# Mutating a minibinder against a Sulfurimonas DUF695 protein

The binder covers an exposed strand edge, a neighbouring helix and nearby loops on a DUF695 domain-containing protein from Sulfurimonas, a surface mixing aromatic, aliphatic and charged side chains.

Target: MIEKYINIDEDFNIEVELDINEDVQTYPWLFSLFIGSEISDEIKSEIIEIVEKKPFVKYVGMRLIDGWSELYFYSLNSKNIQNEIHSYLQQNSFKFESGVVKDTKWEFYQGNLQPSELEFFMIESQKIVAMLKEEGDDIIKEREVEHYVMFDTQTQMQRFVENVKTIGFEFKDEISSDECEYGVAVVKTHNLLYKTLYENIQELNELASKEHGYYELWSTTLVEE

Starting binder: MSPERKKALAELEAAGEKLEALVSKDAFVPVKLSPELREEMRELRRRLKNSPDPEIRKRLRALERMAGFFDGDDDDVIEALYRSDN

In silico complex, binder last:
């Protein structure tokens, strides 16, 4: 499954394949392809198709940063990955660089493409925002937003509820779950802009983690203009 | 500009010049880094990857693109570097 997100620290766009085969030892070579411009989705798909014609080559993601499109592949072989794609790029007058580096443990993927826990929550949050926008939501408008957090014990939940009052949240309800005895909905009035969601989710996740709880995203009602 | 910032930018520029001297203008002729140059690039990355200065981080990324990245296996093997002449 391909996911798209914004790196929280550097504010650049990442695309990543999350459904990774568990046999990373089959693909010890990182092929990095850097194109000196933004590229269309059509050009990206053509590039991936050309490179993946080689047997045992796997597209794992892309970064759009500093005006570069950086495409990443893992490969069984270190030789001759580049020939067809370099010819394609030269024929179409792209500026490009590329490299082949051994990365048996997939450390680049794990450290640079794989989303953090907070980035994962933002991926899922942007799916909710996209659905709301498709239905006519005006995401800049404030509304009551319910956030859900689950705990193993009532004491942990109660401490969490007290703690989030200091950042403007209020208890709304206990929630039932077959898999967790103590869930809570806490509410705050805020908009659905990326930075607003990021800041609120970050604070809730930190306070939940302090009490060994699990942040479980949010929901809200449609607000039209 | 602080002395530390000046030193970091100068080191990144000097490393870039070394890579430029090695990079083939023929996109089909690979270039390999020596073990010594690879270690130099890895040391720069270790020291500068978490710099709070966005210009230092941007220049480090440019260097990493020229060098094919350094976050690899313990063997630190860089098979080839390629660059278009466009």
């Amino acid at each position: 499954m391909i996911e798209k997100y914004i790196n929280i620290d550097e504010d650049f766009n990442i695309e990543v394949e999350l459904d990774i085969n568990e046999d990373v030892q089959t693909y010890p070579w990182l092929f990095s392809l850097f194109i000196g411009s933004e590229i269309s989705d059509e050009i990206k798909s053509e590039i991936i198709e050309i490179v993946e014609k080689k047997p045992f080559v796997k597209y794992v993601g892309m970064r759009l940063i500093d005006g570069w499109s950086e495409l990443y592949f893992y490969s069984l072989n270190s030789k001759n990955i580049q020939n067809e794609i370099h010819s394609y790029l030269q024929q179409n007058s792209f500026k490009f660089e590329s490299g082949v580096v051994k990365d048996t443990k997939w450390e680049f993927y794990q450290g640079n493409l794989q989303p953090s826990e907070l980035e994962f929550f933002m991926i899922e949050s942007q799916k909710i925002v996209a659905m709301l926008k498709e239905e006519g939501d005006d995401i800049i408008k404030e509304r009551e937003v319910e956030h859900y957090v689950m705990f193993d014990t009532q004491t942990q939940m109660q401490r969490f509820v007290e703690n989030v009052k200091t950042i403007g949240f209020e208890f709304k309800d206990e929630i039932s779950s077959d898999e967790c005895e103590y869930g809570v909905a806490v509410v705050k009035t805020h908009n659905l802009l990326y930075k607003t969601l990021y800041e609120n989710i970050q604070e809730l996740n930190e306070l939940a983690s302090k009490e060994h709880g699990y942040y479980e995203l949010w929901s809200t009602t449609l607000v039209e203009e | 500009m602080s002395p530390e910032r000046k030193k970091a930018l100068a080191e990144l520029e000097a490393a870039g010049e070394k890579l430029e001297a090695l990079v083939s203008k023929d996109a089909f002729v690979p270039v390999k880094l020596s073990p010594e140059l690879r270690e130099e690039m890895r040391e720069l990355r270790r020291r500068l990857k978490n710099s709070p200065d966005p210009e230092i981080r941007k220049r480090l990324r440019a260097l990493e693109r020229m060098a094919g990245f350094f976050d690899g296996d313990d063997d630190d093997v860089i098979e080839a570097l390629y660059r278009s002449d466009n």

All structures and binding changes here are computational predictions, not observations. Each mutant is compared with the parent sequence, the best design so far. Mutated residues belong to the binder, and the partners they touch belong to the target.

## R45L, M66A, D73T, L81F

Q: Arg45 grazes target Asn112 and Leu81 grazes Ser98, while Met66's backbone hydrogen-bonds to Glu97 and loop residue Asp73 to Thr104. Can this mutant out-bind the parent sequence?

A: No, it is predicted to fall far short, with no reliable placement. Losing Asp73's carboxylate may matter, but no mutation is isolated.

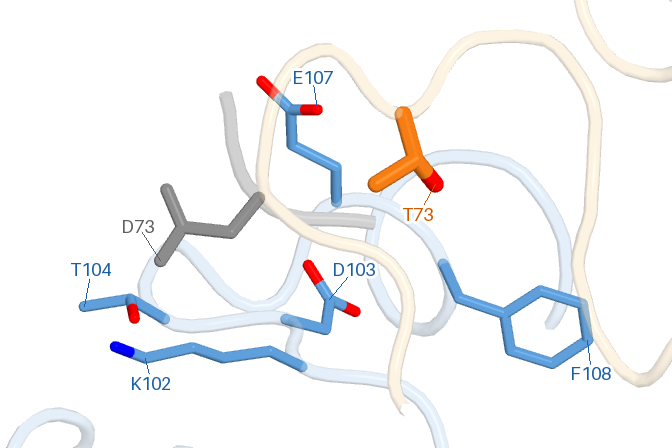
D73T overlaid on the parent pose near Thr104, with old side chains gray, new ones orange and target residues blue. These views use one predicted model apiece and draw its polar contacts as dashes; the text counts only contacts that most of the models share.

## M66R, G72D, Y82F, R83Y

Q: Met66 bonds to target Glu97, and Gly72 skims Asp103 and Glu107. On the binder's strand, Tyr82 meets His86 and Arg83 salt-bridges Glu97. Would this mutant lose grip?

A: Yes, its predicted grip loosens greatly, leaving the pose uncertain. Removing a salt bridge and adding acid beside acids could both hurt.

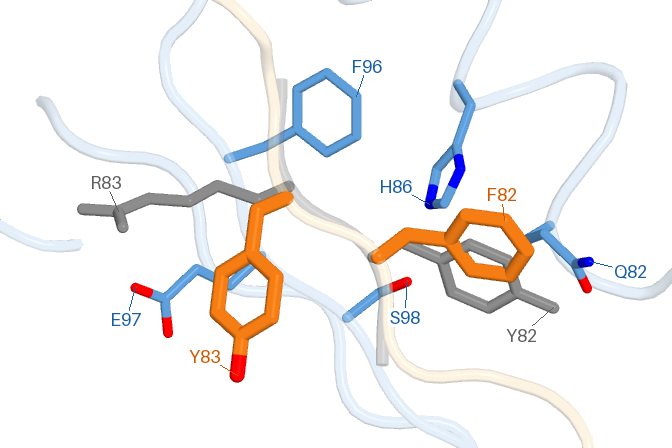
Y82F and R83Y near target His86 and Glu97.

## D73G, R83F, D85N

Q: Asp73 holds target Thr104, Arg83 pairs with Glu97, and Asp85 has no steady partner. Good idea or bad idea for binding?

A: Bad idea; predicted binding drops. The binder shifts, with Phe83 against His86 and Phe96, and Asn85 bonding to the target backbone. These gains apparently cannot offset losses that include the Thr104 bonds.

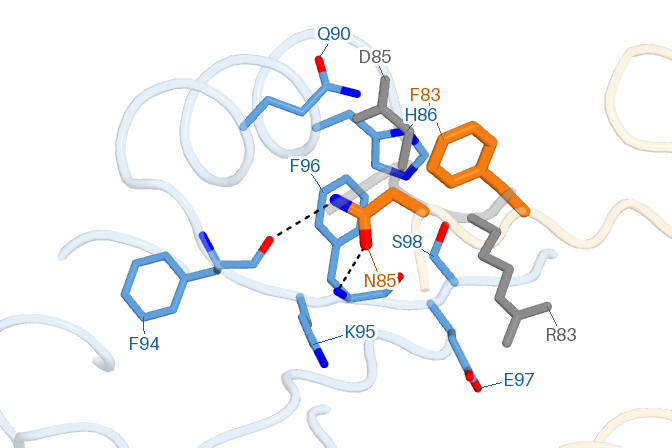
R83F and D85N near target His86, Phe94 and Phe96.

## N50H, E79I, L81F

Q: Asn50 has no steady partner. On the strand, Glu79 lies against target Trp29, Ser78 and Val100, and Leu81 brushes Ser98. Can this mutant out-bind the parent sequence?

A: Yes, by a wide predicted margin, and it becomes the parent sequence. Ile79 keeps the Trp29 and Val100 contacts, Phe81 rests on Glu97, and His50 stays free. As the pose shifts, binder Phe28 gains Gln82 and Val100, and binder Arg65 bridges to Glu97. Isoleucine plausibly suits this greasy patch better than a charge, though the credit is shared.

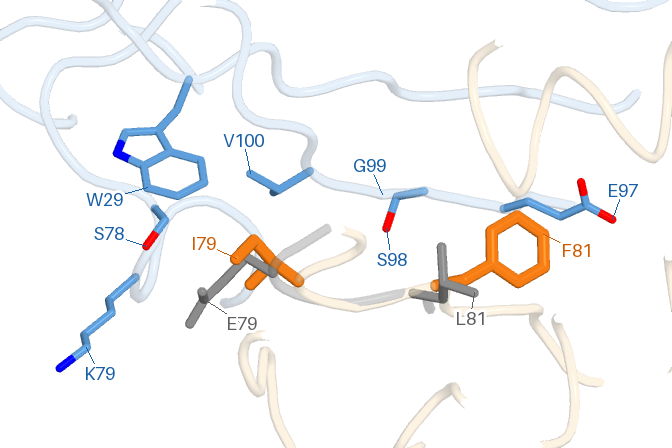
E79I and L81F near target Trp29, Glu97 and Val100.

## F70M, F81Y, N86E

Q: Loop residue Phe70 nestles against target Leu30, Val101 and Phe108, Phe81 against Glu97, and Asn86 against Lys95. Would this mutant lose grip?

A: Yes, its modelled grip loosens sharply. Tyr81 adds a hydrogen bond to Glu97, but Met70 and Glu86 find no lasting partners. Lost hydrophobic packing probably contributes.

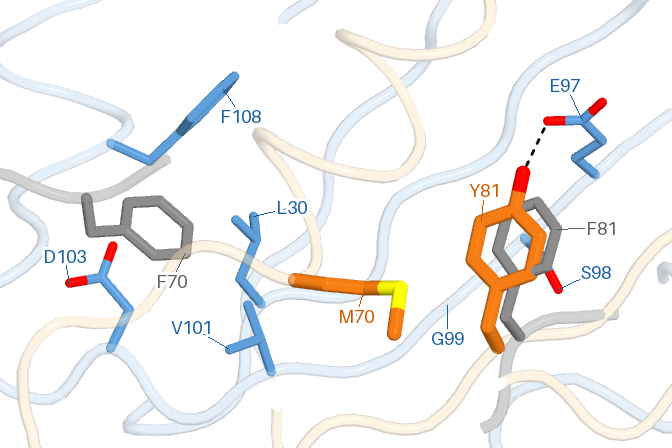
F81Y and F70M near target Glu97, Val101 and Phe108.

## V29T, E39R, I78L, D85N

Q: Ile78, on the strand, only grazes target Val100, and the other three make no steady contact. Good idea or bad idea?

A: Good idea; predicted affinity rises, and this becomes the parent sequence. Leu78 lies against Trp29 and Lys102 and pairs backbones with Lys102, while binder Pro30 also reaches Trp29. The other new residues stay unengaged, so extended strand pairing is a plausible, unproven explanation.

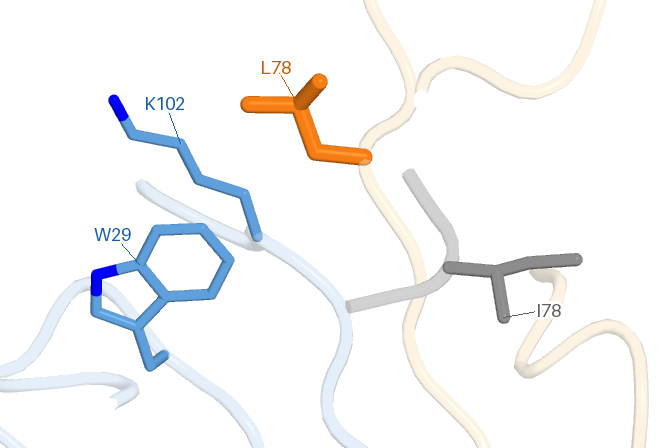
I78L near target Trp29 and Lys102, with the old binder overlaid on the new pose.

## R65V, F70A, L78H

Q: Helix residue Arg65 lies on target Phe34 and Trp68 and bridges to Glu97. Phe70 covers Val101, and Leu78 meets Trp29 and Lys102. Can this mutant out-bind the parent sequence?

A: No, it is computed to fall far short, without a dependable pose. It likely sacrifices both charge pairing and nonpolar packing.

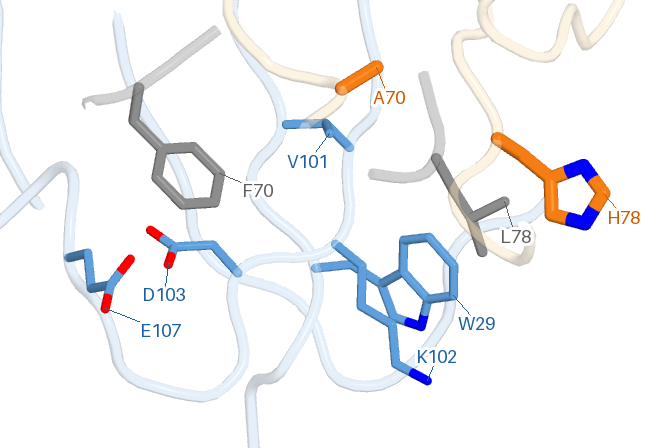
L78H and F70A near target Trp29, Val101 and Lys102.

## L78K, A80V, S84A

Q: Leu78, Ala80 and Ser84 pair backbones with target Lys102, Val100 and Phe96 respectively. Would this mutant lose grip?

A: Yes, its predicted grip loosens greatly. The binder shifts and all three pairings vanish, despite new salt bridges elsewhere. Side chains seem to govern whether the backbones can meet.

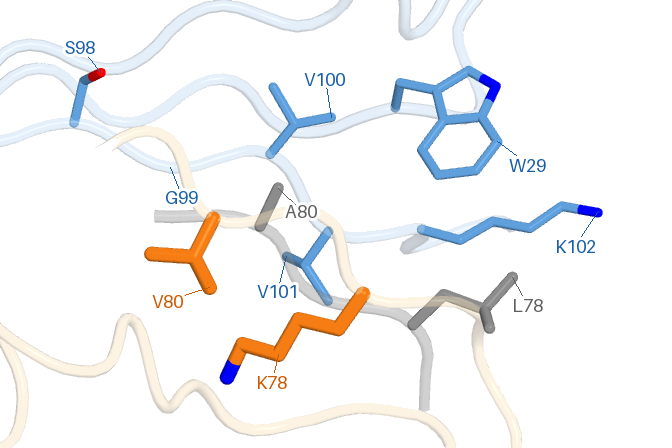
L78K and A80V near target Trp29, Val100 and Lys102.

## G68E, G72H, A80T, R83F

Q: Gly68 is unengaged, Gly72 skims target Glu107, Ala80 pairs with Val100, and Arg83 bridges to Glu97. Good idea or bad idea?

A: Bad idea; predicted binding plunges and no convincing pose emerges. Replacing glycines may strain the loop, while Phe83 cannot form a salt bridge.

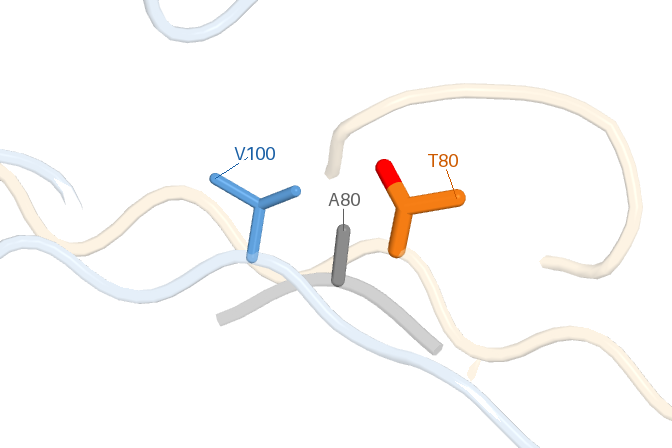
A80T beside target Val100.

## R65V, A67N, F81V, S84V

Q: Arg65 and Phe81 both contact target Glu97, Ala67 brushes Val101, and Ser84 hydrogen-bonds to Phe96's backbone. Can this mutant out-bind the parent sequence?

A: No, it is predicted to trail badly, its placement unresolved. Valine supplies neither arginine's charge nor serine's hydroxyl, which may explain this.

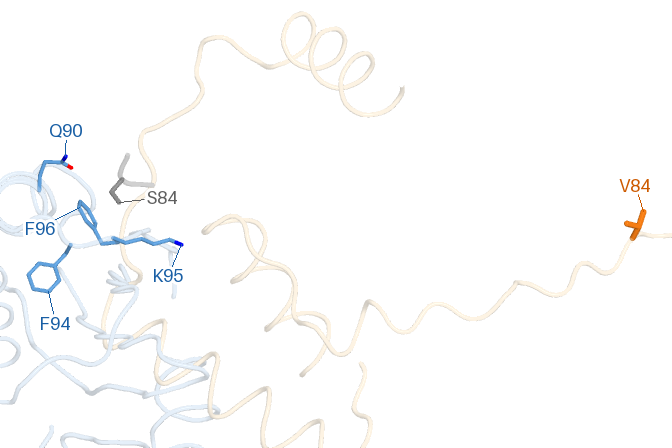
S84V overlaid on the parent pose near target Phe94 and Phe96.

## P30Q, R61K, A80K

Q: Pro30 touches target Trp29, Arg61 leans on Ile65, and Ala80 pairs with Val100. Would this mutant lose grip?

A: Yes, its computed grip weakens drastically, with no trustworthy pose. A long, charged Lys80 may fit poorly where alanine sat.

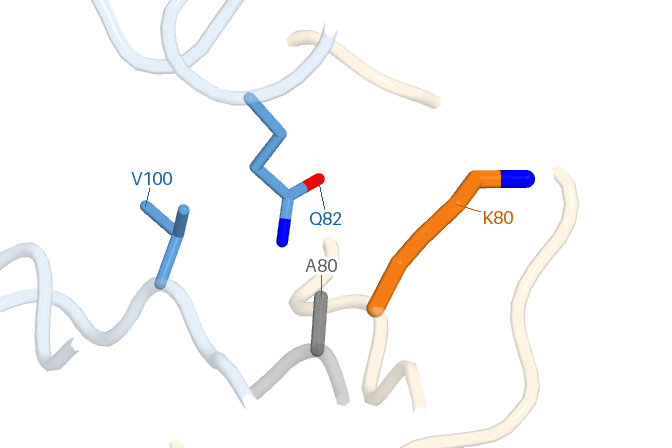
A80K near target Gln82 and Val100.

## R65K, G68L, L78R, Y82L

Q: Arg65 bridges to target Glu97, Gly68 is free, Leu78 covers Trp29, and Tyr82 meets His86 and Phe96. Good idea or bad idea?

A: Bad idea; predicted binding collapses and the pose is unclear. Lys65 keeps the charge, but the strand loses a nonpolar side chain and a ring, possibly costing packing.

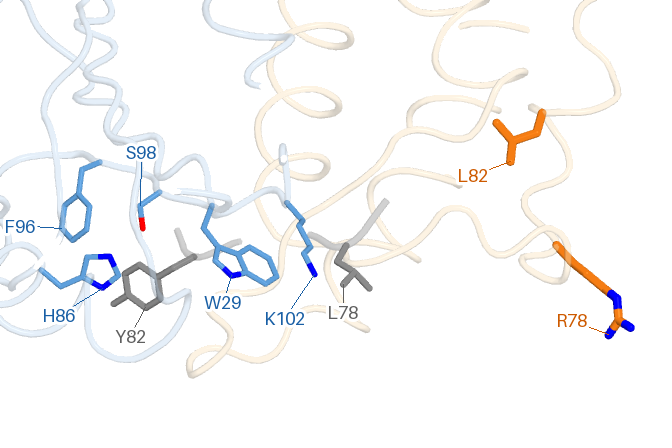
L78R and Y82L overlaid on the parent pose near target Trp29, His86 and Phe96.

## R65S, L78F, Y82R, S84P

Q: Arg65 reaches target Phe34, Trp68 and Glu97, while Leu78, Tyr82 and Ser84 pair with Lys102, Ser98 and Phe96 respectively. Can this mutant out-bind the parent sequence?

A: No, it is modelled as far weaker, with no settled placement. Proline lacks the backbone NH used in strand pairing, one likely problem among several.

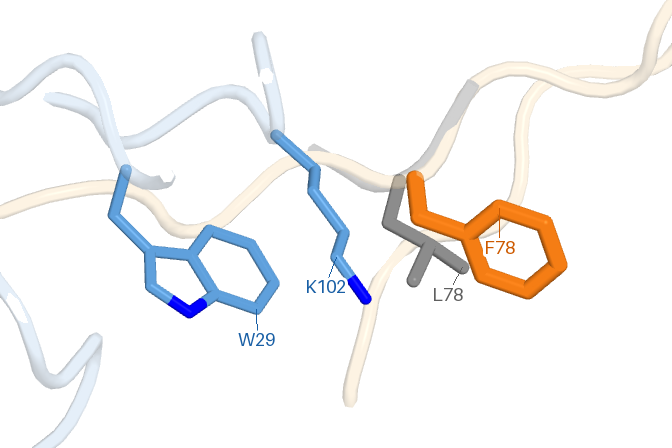
L78F overlaid on the parent pose near target Trp29 and Lys102.

## T29V, R59Q, L78I, I79L

Q: Thr29 and Arg59 lack steady partners, Leu78 holds target Trp29 and Lys102, and Ile79 now rests on Val101. Would this mutant lose grip?

A: Yes, its predicted grip loosens greatly. Ile78 keeps Trp29 but loses Lys102, Leu79 merely grazes Val100, and binder Pro30 leaves Trp29. Val29 and Gln59 stay free. Leucine and isoleucine are isomers, so branching seems to matter here alongside greasiness.

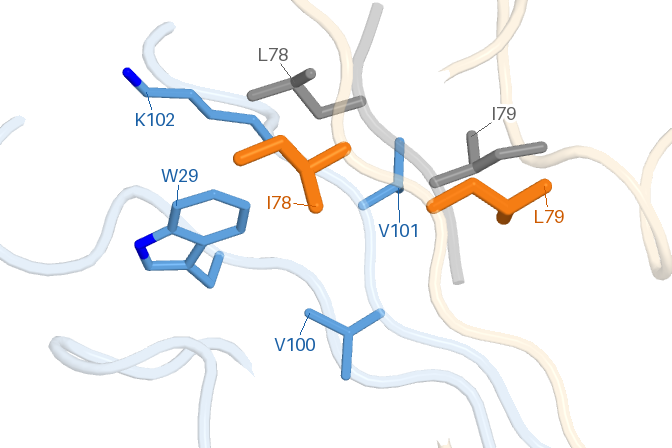
L78I and I79L near target Trp29, Val101 and Lys102.

## F28V, A80V, Y82V

Q: Loop residue Phe28 sits among target Phe31, Gln82, His86 and the Ser98 to Val100 stretch. Ala80 pairs with Val100, and Tyr82 with Ser98. Good idea or bad idea?

A: Bad idea; predicted binding plummets, without a credible pose. Valines probably cannot fill the space two rings leave.

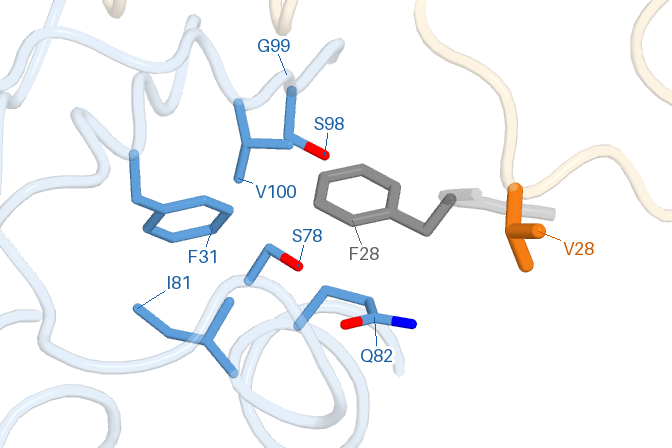
F28V overlaid on the parent pose near target Phe31, Gln82 and Val100.

## F28D, F81Y, Y82F, R83Y

Q: Phe28 fills the patch around target Phe31, Tyr82 meets His86 and Phe96, and Phe81 and Arg83 contact Glu97. Can this mutant out-bind the parent sequence?

A: No, it is predicted to fall far short. The binder shifts, with Tyr81 now pairing with Val100, while Asp28, Phe82 and Tyr83 only brush the target. Aspartate likely suits Phe28's partly nonpolar site poorly.

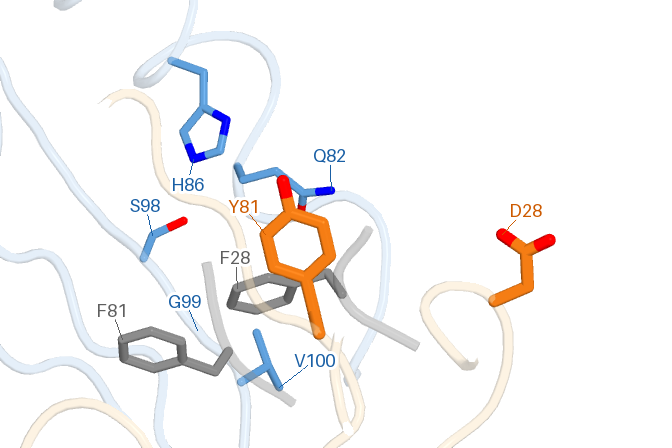
F28D and F81Y near target Gln82, Ser98 and Val100, with the old binder overlaid on the new pose.

## R61I, A67G, D74N, R83N

Q: Arg61 touches target Ile65, Ala67 skims Val101, Asp74 sits near like-charged Glu107, and Arg83 bridges to Glu97. Would this mutant lose grip?

A: Yes, its modelled grip loosens severely, leaving its position in doubt. Any relief of repulsion is perhaps outweighed by the lost bridge and a helix-weakening glycine.

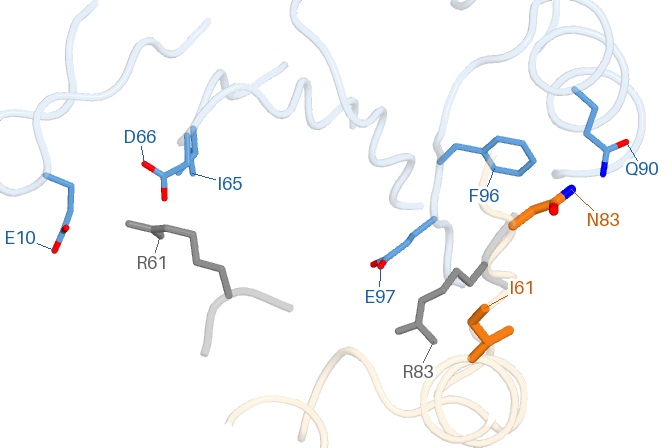
R83N and R61I near target Glu97 and Ile65.

## F28H, R61Y, R65M, Y82T

Q: Phe28 and Tyr82 both meet target His86, Arg61 touches Ile65, and Arg65 bridges to Glu97. Good idea or bad idea?

A: Bad idea; predicted binding drops steeply, with no firm pose. Reduced aromatic packing and lost positive charge are both suspects.

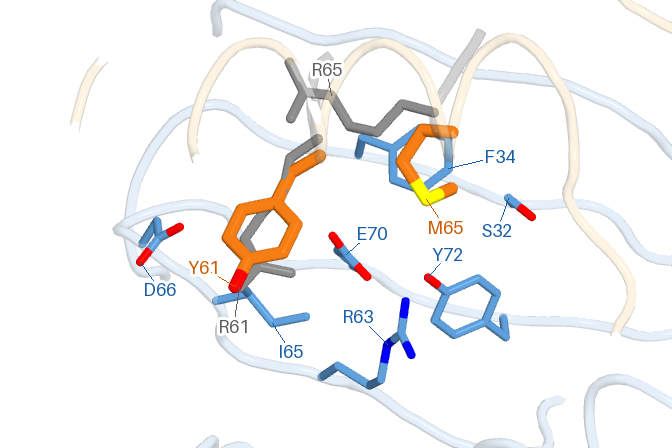
R65M and R61Y overlaid on the parent pose near target Phe34, Ile65 and Asp66.

## What the target wants

The best design carries N50H, E79I and L81F plus V29T, E39R, I78L and D85N. It is predicted to bind far better than the start, with a confidently modelled interface.

Final binder: MSPERKKALAELEAAGEKLEALVSKDAFTPVKLSPELRREMRELRRRLKHSPDPEIRKRLRALERMAGFFDGDDDDVLIAFYRSNN

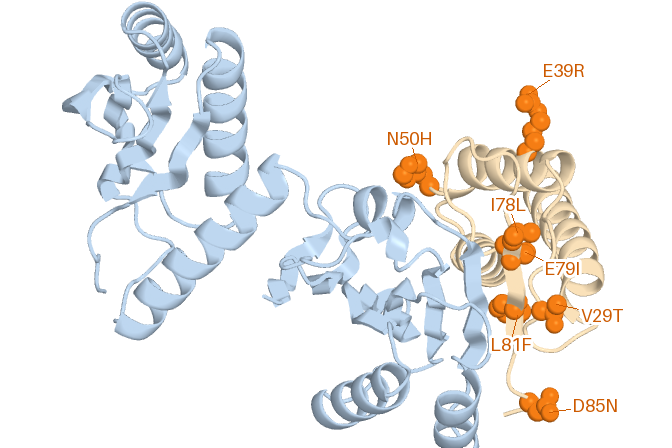
The final complex, with the target pale blue, the binder pale orange and side chains changed from the start as orange spheres.

The predictions favor backbone pairing between binder residues 78, 80, 82 and 84 and target Lys102, Val100, Ser98 and Phe96. Along that stretch they favor leucine at 78 against Trp29, isoleucine at 79 against Val101, small alanine at 80, rings at 81 and 82, and serine at 84. Around it, they favor Phe28 by target Phe31, Pro30 on Trp29, Phe70 on Val101, and arginines at 65 and 83 pairing with Glu97.

They disfavor charge at 78 or 80, extra bulk at 80, proline at 84, and removing those rings or arginines. Because mutations always come in groups, each single-position preference remains an inference.